Recognition of a DUF305 domain-containing protein by a helical minibinder

The target was a DUF305 domain-containing protein from Alphaproteobacteria. Its site lay mainly along a helix whose exposed alanines were bordered by charged side chains and a tryptophan. The binder had 64 residues in three helices.

Target sequence: MRYPSRPLAILAALLLTTGAAVAQMNHSDHGGHAGHGAHGMQGATPSTGPAEDAFRAANDAMHGGMDITYTGDADADFIRGMIPHHEGAVAMARIVLEHGDDPETRALAEQIIAAQEAEIAWMRDWLARNGY

Starting binder sequence: EDIFDRLYDAAKERVGDPGDALLLTQLVIQAFFESGYTSIDDLPEFAEQNIDGLAELVREARAR

Predicted structure:
Amino acid sequence: MRYPSRPLAILAALLLTTGAAVAQMNHSDHGGHAGHGAHGMQGATPSTGPAEDAFRAANDAMHGGMDITYTGDADADFIRGMIPHHEGAVAMARIVLEHGDDPETRALAEQIIAAQEAEIAWMRDWLARNGY
Amino acid sequence: EDIFDRLYDAAKERVGDPGDALLLTQLVIQAFFESGYTSIDDLPEFAEQNIDGLAELVREARAR
Repeated sequence: MRYPSRPLAILAALLLTTGAAVAQMNHSDHGGHAGHGAHGMQGATPSTGPAEDAFRAANDAMHGGMDITYTGDADADFIRGMIPHHEGAVAMARIVLEHGDDPETRALAEQIIAAQEAEIAWMRDWLARNGY
Repeated sequence: EDIFDRLYDAAKERVGDPGDALLLTQLVIQAFFESGYTSIDDLPEFAEQNIDGLAELVREARAR
């Protein structure tokens, strides 16, 4: 007779909790520049480098993709909006793997990619099964 | 992306129900990290070796 393994029960509980941790990953840009007055270029700040460029591109792509035309079916609209949202999270995690040095943030990025991609696979299957 | 679609499809092949397939996919991924792997590039080979055993556990839990 087999009994359920405690590692699998713990593993299932961990899956339920790992998807919630991505809130507040972006620092808000201050909406303007701290500088006063007569700059010739308002609103444009030079990039700090390739990582910033990549994060901005990922953010723009995510928001562009999430601007869906709603069908009025809340289930479909949830799925259709959540796929690009998840793809944005995956893109930002991959940027950390390319440019980040901290082992803890890199480990979190790997876990975010895996968890979000599993959900994307299910969401794509749901769309296919429901005619979208 | 492609590796996760293939993993989900492999899971669905073994358990049928899409909810069970997502659960199995998530269990494979969690077992992968719990085994000490640190890069998802190693996930396809790990999944190939472990998905059948984990699928059996999912089927047993659902059958009762």

At the outset, the binder met the target helix from Glu110 to Arg129 and also touched Leu8, Leu11 and Leu15 near the target's amino terminus. All structures and outcomes here came from computation, not from measurements of binding. Each variant was made from, and compared with, the best design so far, called the parent sequence.

1. Isoleucine 29, which lay in the binder's second helix against target Ala114, was changed to histidine. The change was predicted to be severely damaging. No reliable binding arrangement emerged, possibly because a polar ring fitted poorly over alanine's small nonpolar surface.

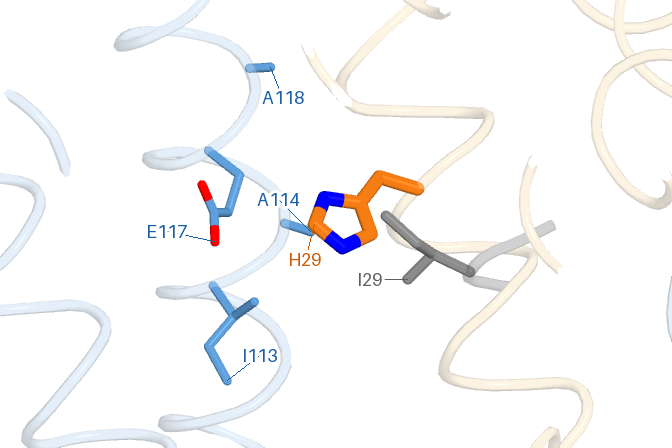
Isoleucine 29 (old side chain, gray) to histidine (new, orange), with target Ile113, Ala114, Glu117 and Ala118 in blue. Throughout, dashed lines are the polar contacts of just the one model drawn; the text goes by what most predictions agree on, which may be fewer bonds.

2. The change of glutamine 30 to isoleucine replaced a second-helix residue touching target Leu11 and Leu15. It was predicted to be tolerated, without benefit, and was not kept. Isoleucine retained only the Leu15 contact, suggesting that the glutamine amide was dispensable.

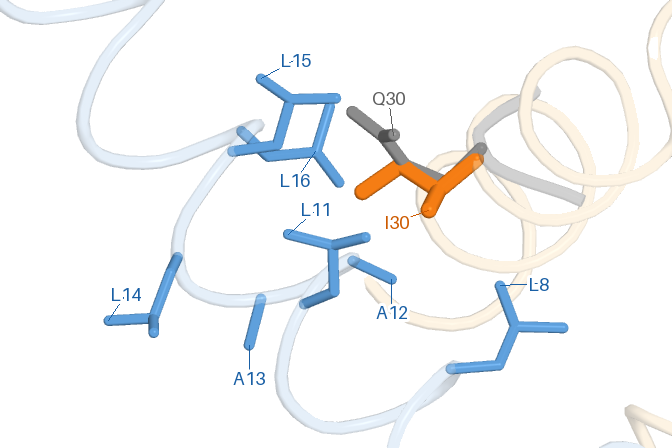
Glutamine 30 to isoleucine, near target Leu11 and Leu15.

3. In the first helix, aspartate 5 was changed to leucine and tyrosine 8 to glutamate. The aspartate had formed a salt bridge with target Arg124, while the tyrosine lay against target Ala121, Trp122 and Asp125, hydrogen bonding to the last. The variant came out far behind in the prediction and could not be placed with confidence. Exchanging an aromatic ring for a negative charge near Asp125 was a plausible cause, though neither change was tested alone.

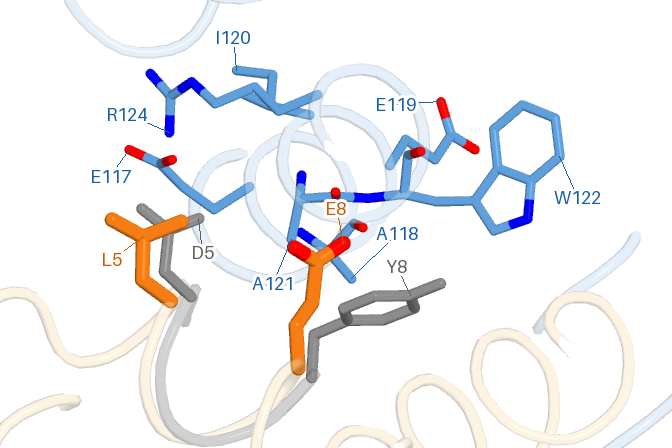
Aspartate 5 to leucine and tyrosine 8 to glutamate, overlaid on the parent complex near target Ala121, Trp122 and Arg124.

4. Glutamine 26 to glutamate was combined with glutamine 30 to histidine. Both glutamines had touched target Leu15, and the latter also Leu11. The pair was predicted to destabilize the complex greatly, leaving its geometry uncertain. An added acid near target Glu119 may have contributed.

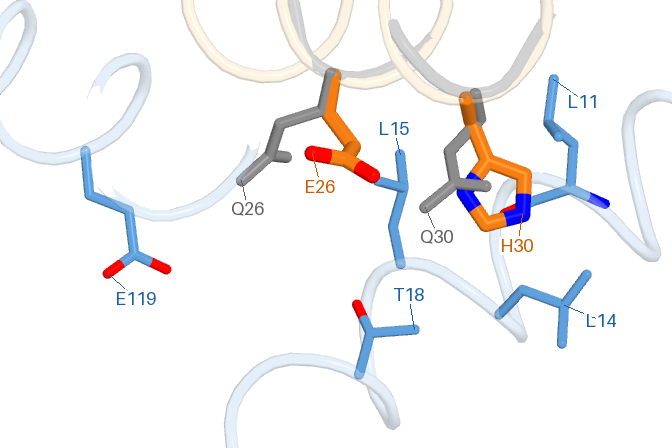
Glutamine 26 to glutamate and glutamine 30 to histidine, overlaid on the parent complex near target Leu11, Leu15 and Glu119.

5. Lysine 12, which paired with target Asp125 but lay near the like charge of Arg129, was changed to isoleucine. The prediction put this variant behind, with no dependable placement. The first-helix salt bridge was probably worth more than any relief from repulsion.

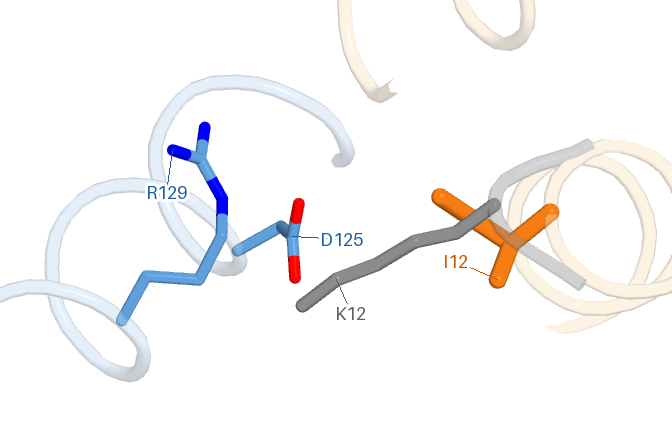
Lysine 12 to isoleucine, with target Asp125 and Arg129.

6. Aspartate 5, the partner of target Arg124, was changed to valine, and leucine 22, resting on target Ala118 and Trp122, also to valine. Together they were predicted to be highly damaging. No clear binding mode remained; a shorter residue 22 may have failed to reach its nonpolar patch, but the effects could not be separated.

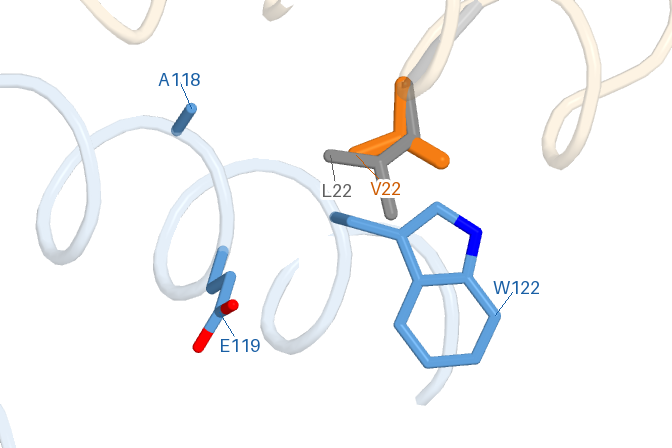
Leucine 22 to valine, overlaid on the parent complex near target Ala118 and Trp122.

7. Proline 18 to valine and glutamine 26 to methionine altered second-helix residues touching target Arg129 and Leu15, respectively. This variant fell far behind in the prediction and lacked a reliable orientation. Proline's rigidity may have helped shape the start of the helix, although the methionine could equally have been responsible.

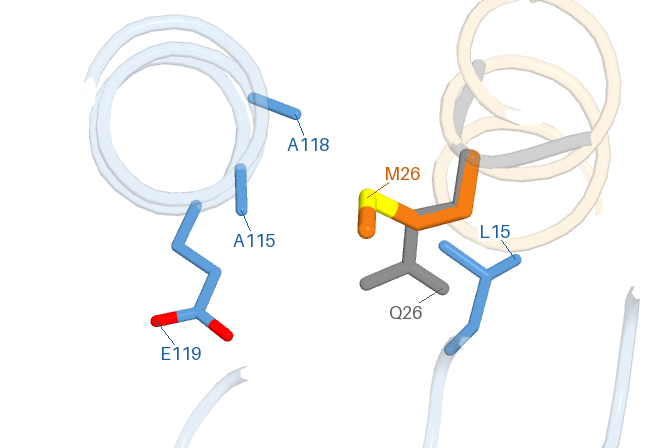
Glutamine 26 to methionine, overlaid on the parent complex near target Leu15, Ala118 and Glu119.

8. Glutamine 26, beside target Leu15, was changed to aspartate alone. This was predicted to destabilize the complex. The new contacts could not be established, but a shorter, charged side chain presumably suited neither the leucine nor nearby target Glu119.

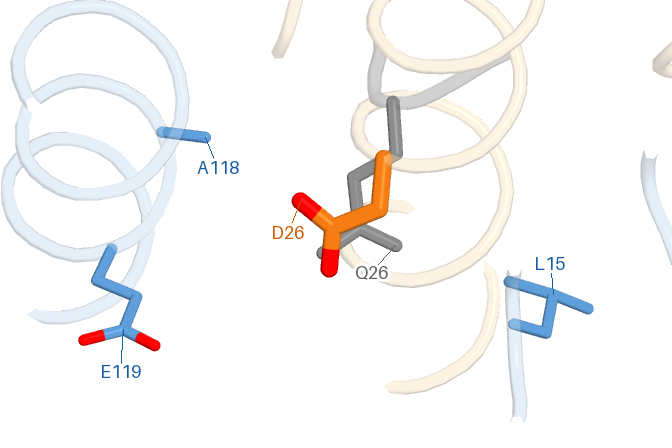
Glutamine 26 to aspartate, with target Leu15, Ala118 and Glu119.

9. Tyrosine 8 to valine accompanied threonine 25 to leucine. The tyrosine had covered target Ala121, Trp122 and Asp125, and the threonine Ala118. The variant came out level in the prediction and was not adopted. Valine kept the packing without the hydrogen bond, while leucine reached Trp122. The binder shifted: its Phe4 replaced its Leu22 against Ala118, its Ile40 met target Ala114, and the bridge to target Arg124 opened. New packing may have offset the lost polar contacts.

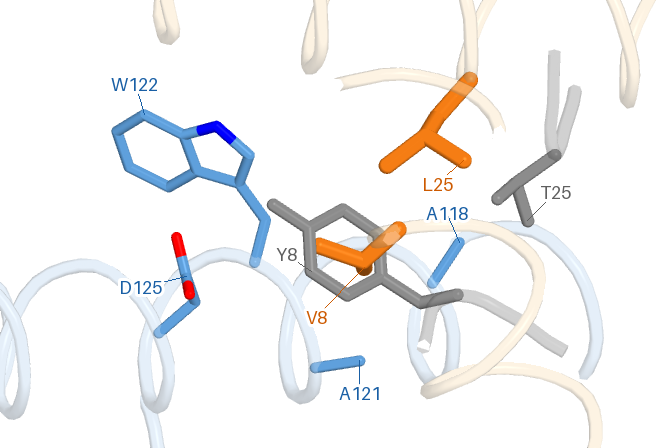
Tyrosine 8 to valine and threonine 25 to leucine, with target Ala118, Ala121, Trp122 and Asp125.

10. Threonine 38, a loop residue that only grazed target Glu110, was changed to arginine. The predicted effect was neutral, so the parent sequence stood. Arginine found no lasting partner, and binder Ile40 lost contact with target Ile113. Mere proximity to an acid was apparently insufficient for a salt bridge.

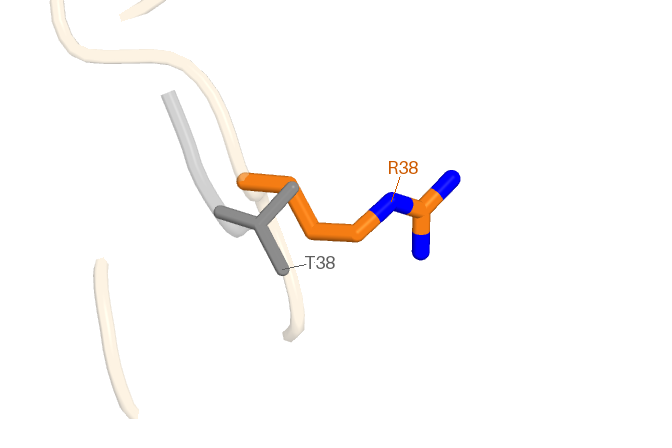
Threonine 38 to arginine, with the parent binder overlaid on the variant and no target residue near enough to draw.

11. Tyrosine 8 was changed to leucine alone, replacing the ring that met target Ala121, Trp122 and Asp125. The change was predicted to be damaging. Leucine kept Ala121 and Trp122 but lost Asp125. As in variant 9, the Arg124 bridge opened and binder Phe4 replaced Leu22 against target Ala118, but here there was no leucine 25 that might have compensated.

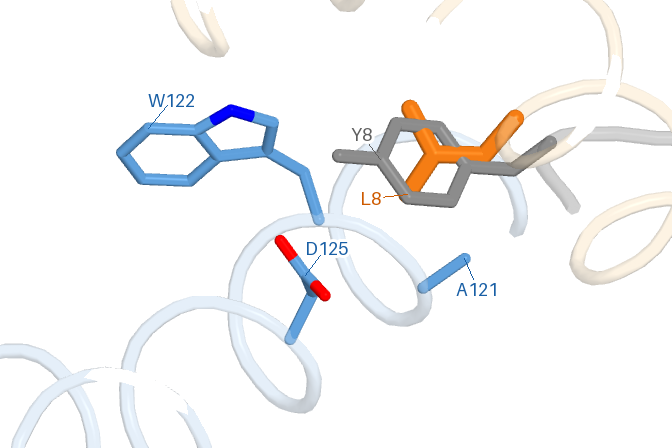
Tyrosine 8 to leucine, with target Ala121, Trp122 and Asp125.

12. Glutamine 30, against target Leu11 and Leu15, was changed to lysine, and alanine 31, in marginal contact with Leu11, to threonine. The variant came out ahead in the prediction and became the parent sequence. Lysine lay against target Thr17 and hydrogen bonded to it, whereas the new threonine made no persistent contact. That bond offered a likely explanation, although neither change was isolated.

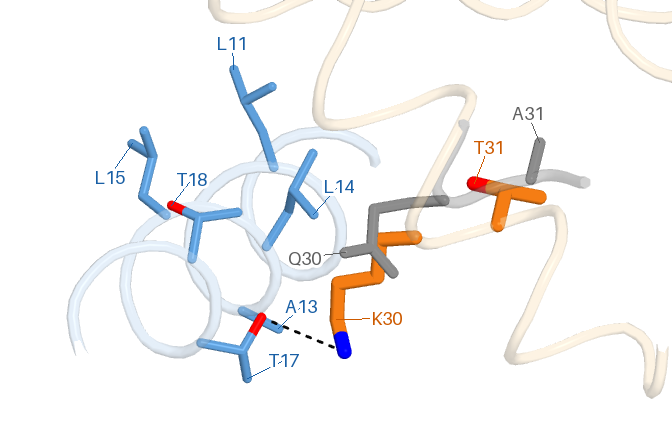
Glutamine 30 to lysine and alanine 31 to threonine, with target Leu11, Leu15 and Thr17.

13. Glutamine 26, which had no regular target partner in the new parent sequence, was changed to methionine. A large destabilization was predicted, and no trustworthy arrangement was found. The contacts did not explain this sensitivity, though it suggested that methionine had contributed in variant 7.

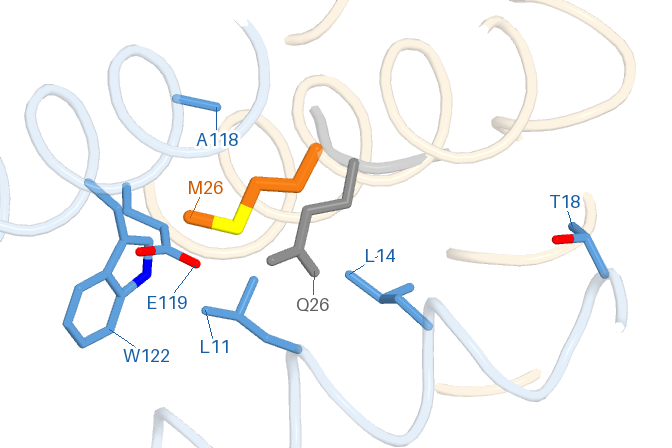
Glutamine 26 to methionine, with target Leu14, Thr18, Glu119 and Trp122.

14. Tyrosine 8 to phenylalanine and lysine 12 to arginine altered the residues that held target Asp125 by a hydrogen bond and a salt bridge. In the prediction, the pair came out behind. Phenylalanine preserved the packing but not the hydrogen bond, and arginine kept the bridge while remaining near target Arg129. The missing hydroxyl may have mattered, but a cost from arginine could not be excluded.

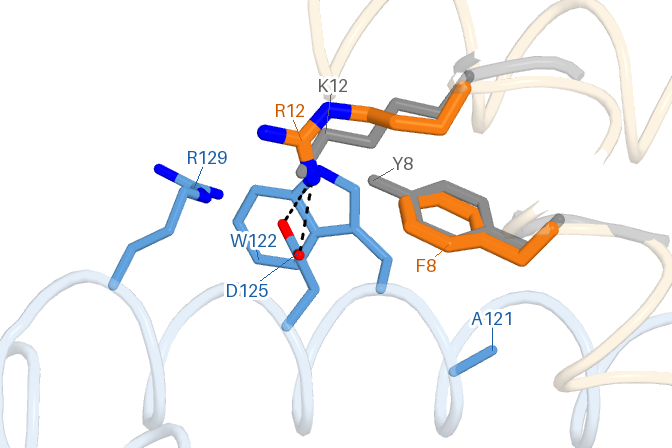
Tyrosine 8 to phenylalanine and lysine 12 to arginine, with target Trp122, Asp125 and Arg129.

15. Isoleucine 40, in the third helix, was changed to asparagine. It had touched target Ile113 and hydrogen bonded through its backbone to target Glu110. The change was predicted to be strongly advantageous and was carried forward. Asparagine gave up Ile113, kept the backbone bond and added hydrogen bonds to both the backbone and side chain of Glu110. The binder also shifted, and its Lys12 no longer lay close to target Arg129. The amide probably anchored this end of the site more precisely than nonpolar packing had.

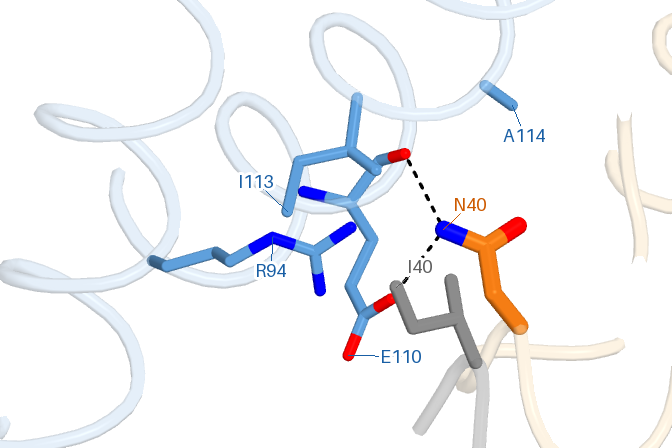
Isoleucine 40 to asparagine, with target Glu110, Ile113 and Ala114.

16. Aspartate 2 to asparagine and isoleucine 3 to lysine changed residues that had no consistent hold on the target. The combination was predicted to stabilize the complex, and both entered the parent sequence. Asparagine hydrogen bonded to target Glu117, while lysine remained unengaged. The backbone of binder Pro18 gained a hydrogen bond to target Trp122, and the Arg124 bridge was lost. Both changes made the binder less negative, which may have suited the acidic target helix.

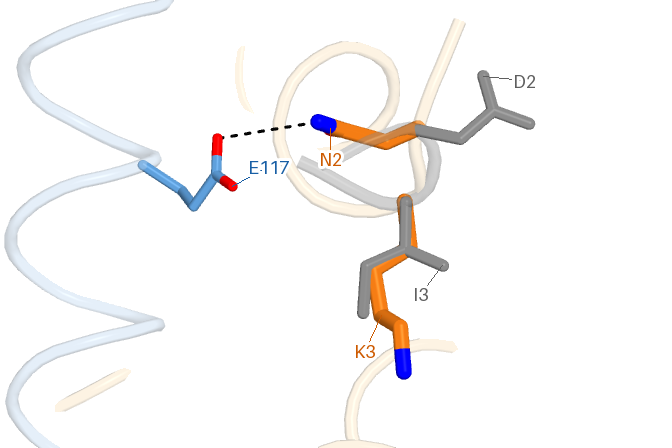
Aspartate 2 to asparagine and isoleucine 3 to lysine, with target Glu117.

17. Aspartate 5, now only brushing target Ala121 and Arg124, was changed to glutamate. This was predicted to be tolerated but brought no gain and was dropped. The longer acid did not restore the bridge, and a shift cost the binder its Pro18 bond to target Trp122 and its Thr25 contact with Ala118. Why those losses carried no clear penalty was not evident.

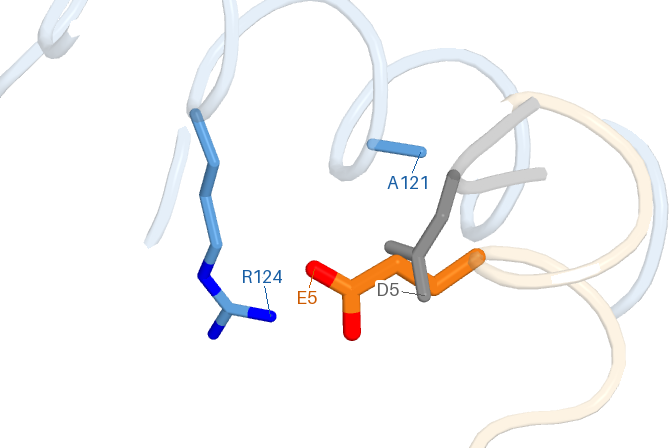
Aspartate 5 to glutamate, with target Ala121 and Arg124.

18. Phenylalanine 4, lying across target Ile113, Ala114 and Glu117, was changed to isoleucine, and glutamate 34, by now without a stable contact, to phenylalanine. The variant came out far behind in the prediction. Isoleucine exchanged Ile113 for Ala118, while the new phenylalanine and binder Leu23 and Leu27 engaged the target's amino-terminal segment. The displaced binder lost its Asn2 bond to Glu117 and its Thr25 contact with Ala118, suggesting that the added packing came at the main site's expense.

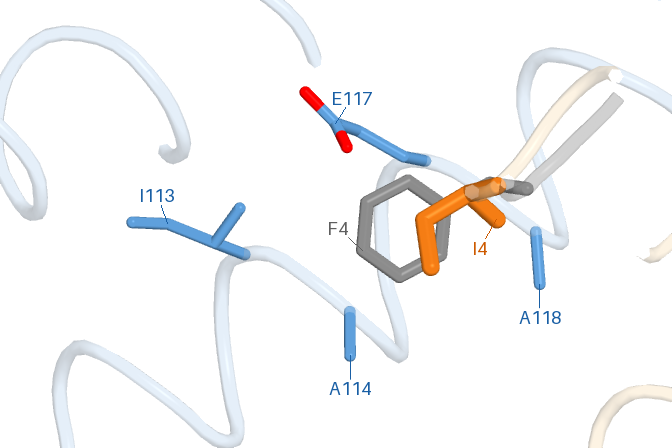
Phenylalanine 4 to isoleucine, with target Ile113, Ala114, Glu117 and Ala118.

19. Asparagine 40, bonded to target Glu110, was changed to serine, and asparagine 50, which had no settled target partner, to phenylalanine. The pair was predicted to be very damaging. Serine kept only its backbone bond to Glu110, phenylalanine reached target Ile10, and the binder moved, drawing its Thr25 off target Ala118. Loss of the amide's bonds was a likely cause, consistent with variant 15, though phenylalanine may have shared in the effect.

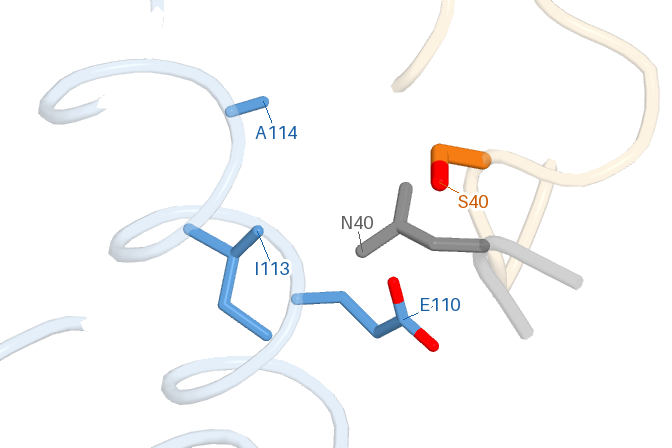
Asparagine 40 to serine, with target Glu110, Ile113 and Ala114.

The best design was variant 16, which had a confidently modelled interface and came out far ahead of the starting binder in the prediction. It carried aspartate 2 to asparagine, isoleucine 3 to lysine, glutamine 30 to lysine, alanine 31 to threonine and isoleucine 40 to asparagine.

Final binder sequence: ENKFDRLYDAAKERVGDPGDALLLTQLVIKTFFESGYTSNDDLPEFAEQNIDGLAELVREARAR

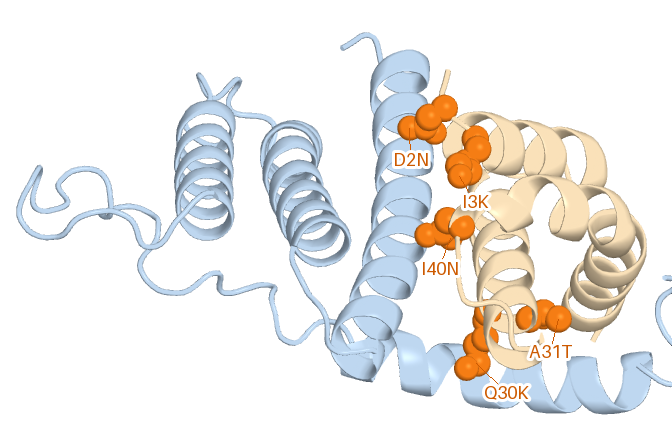
The final complex, with the target pale blue, the binder pale orange and side chains that differ from the start as orange spheres.

The predictions favored a binder that covered the target helix's alanines and Trp122 with largely nonpolar side chains: aromatic Phe4, Tyr8 and Phe33, aliphatic Leu22 and Ile29, and the smaller Thr25, with Pro18 against target Arg129. Around this core they favored partners for the target's acids, namely binder Asn40 for Glu110, Asn2 for Glu117, and Lys12 and the Tyr8 hydroxyl for Asp125. They also favored keeping binder Gln26 and the Lys30 and Thr31 pair, although none was among the final design's steady contacts. The salt bridge to target Arg124 appeared dispensable.

The predictions argued against histidine at binder position 29, aspartate or methionine at 26, isoleucine at 12, and leucine alone at 8. They also disfavored trading contacts on the main target helix for hydrophobic packing near the target's amino terminus.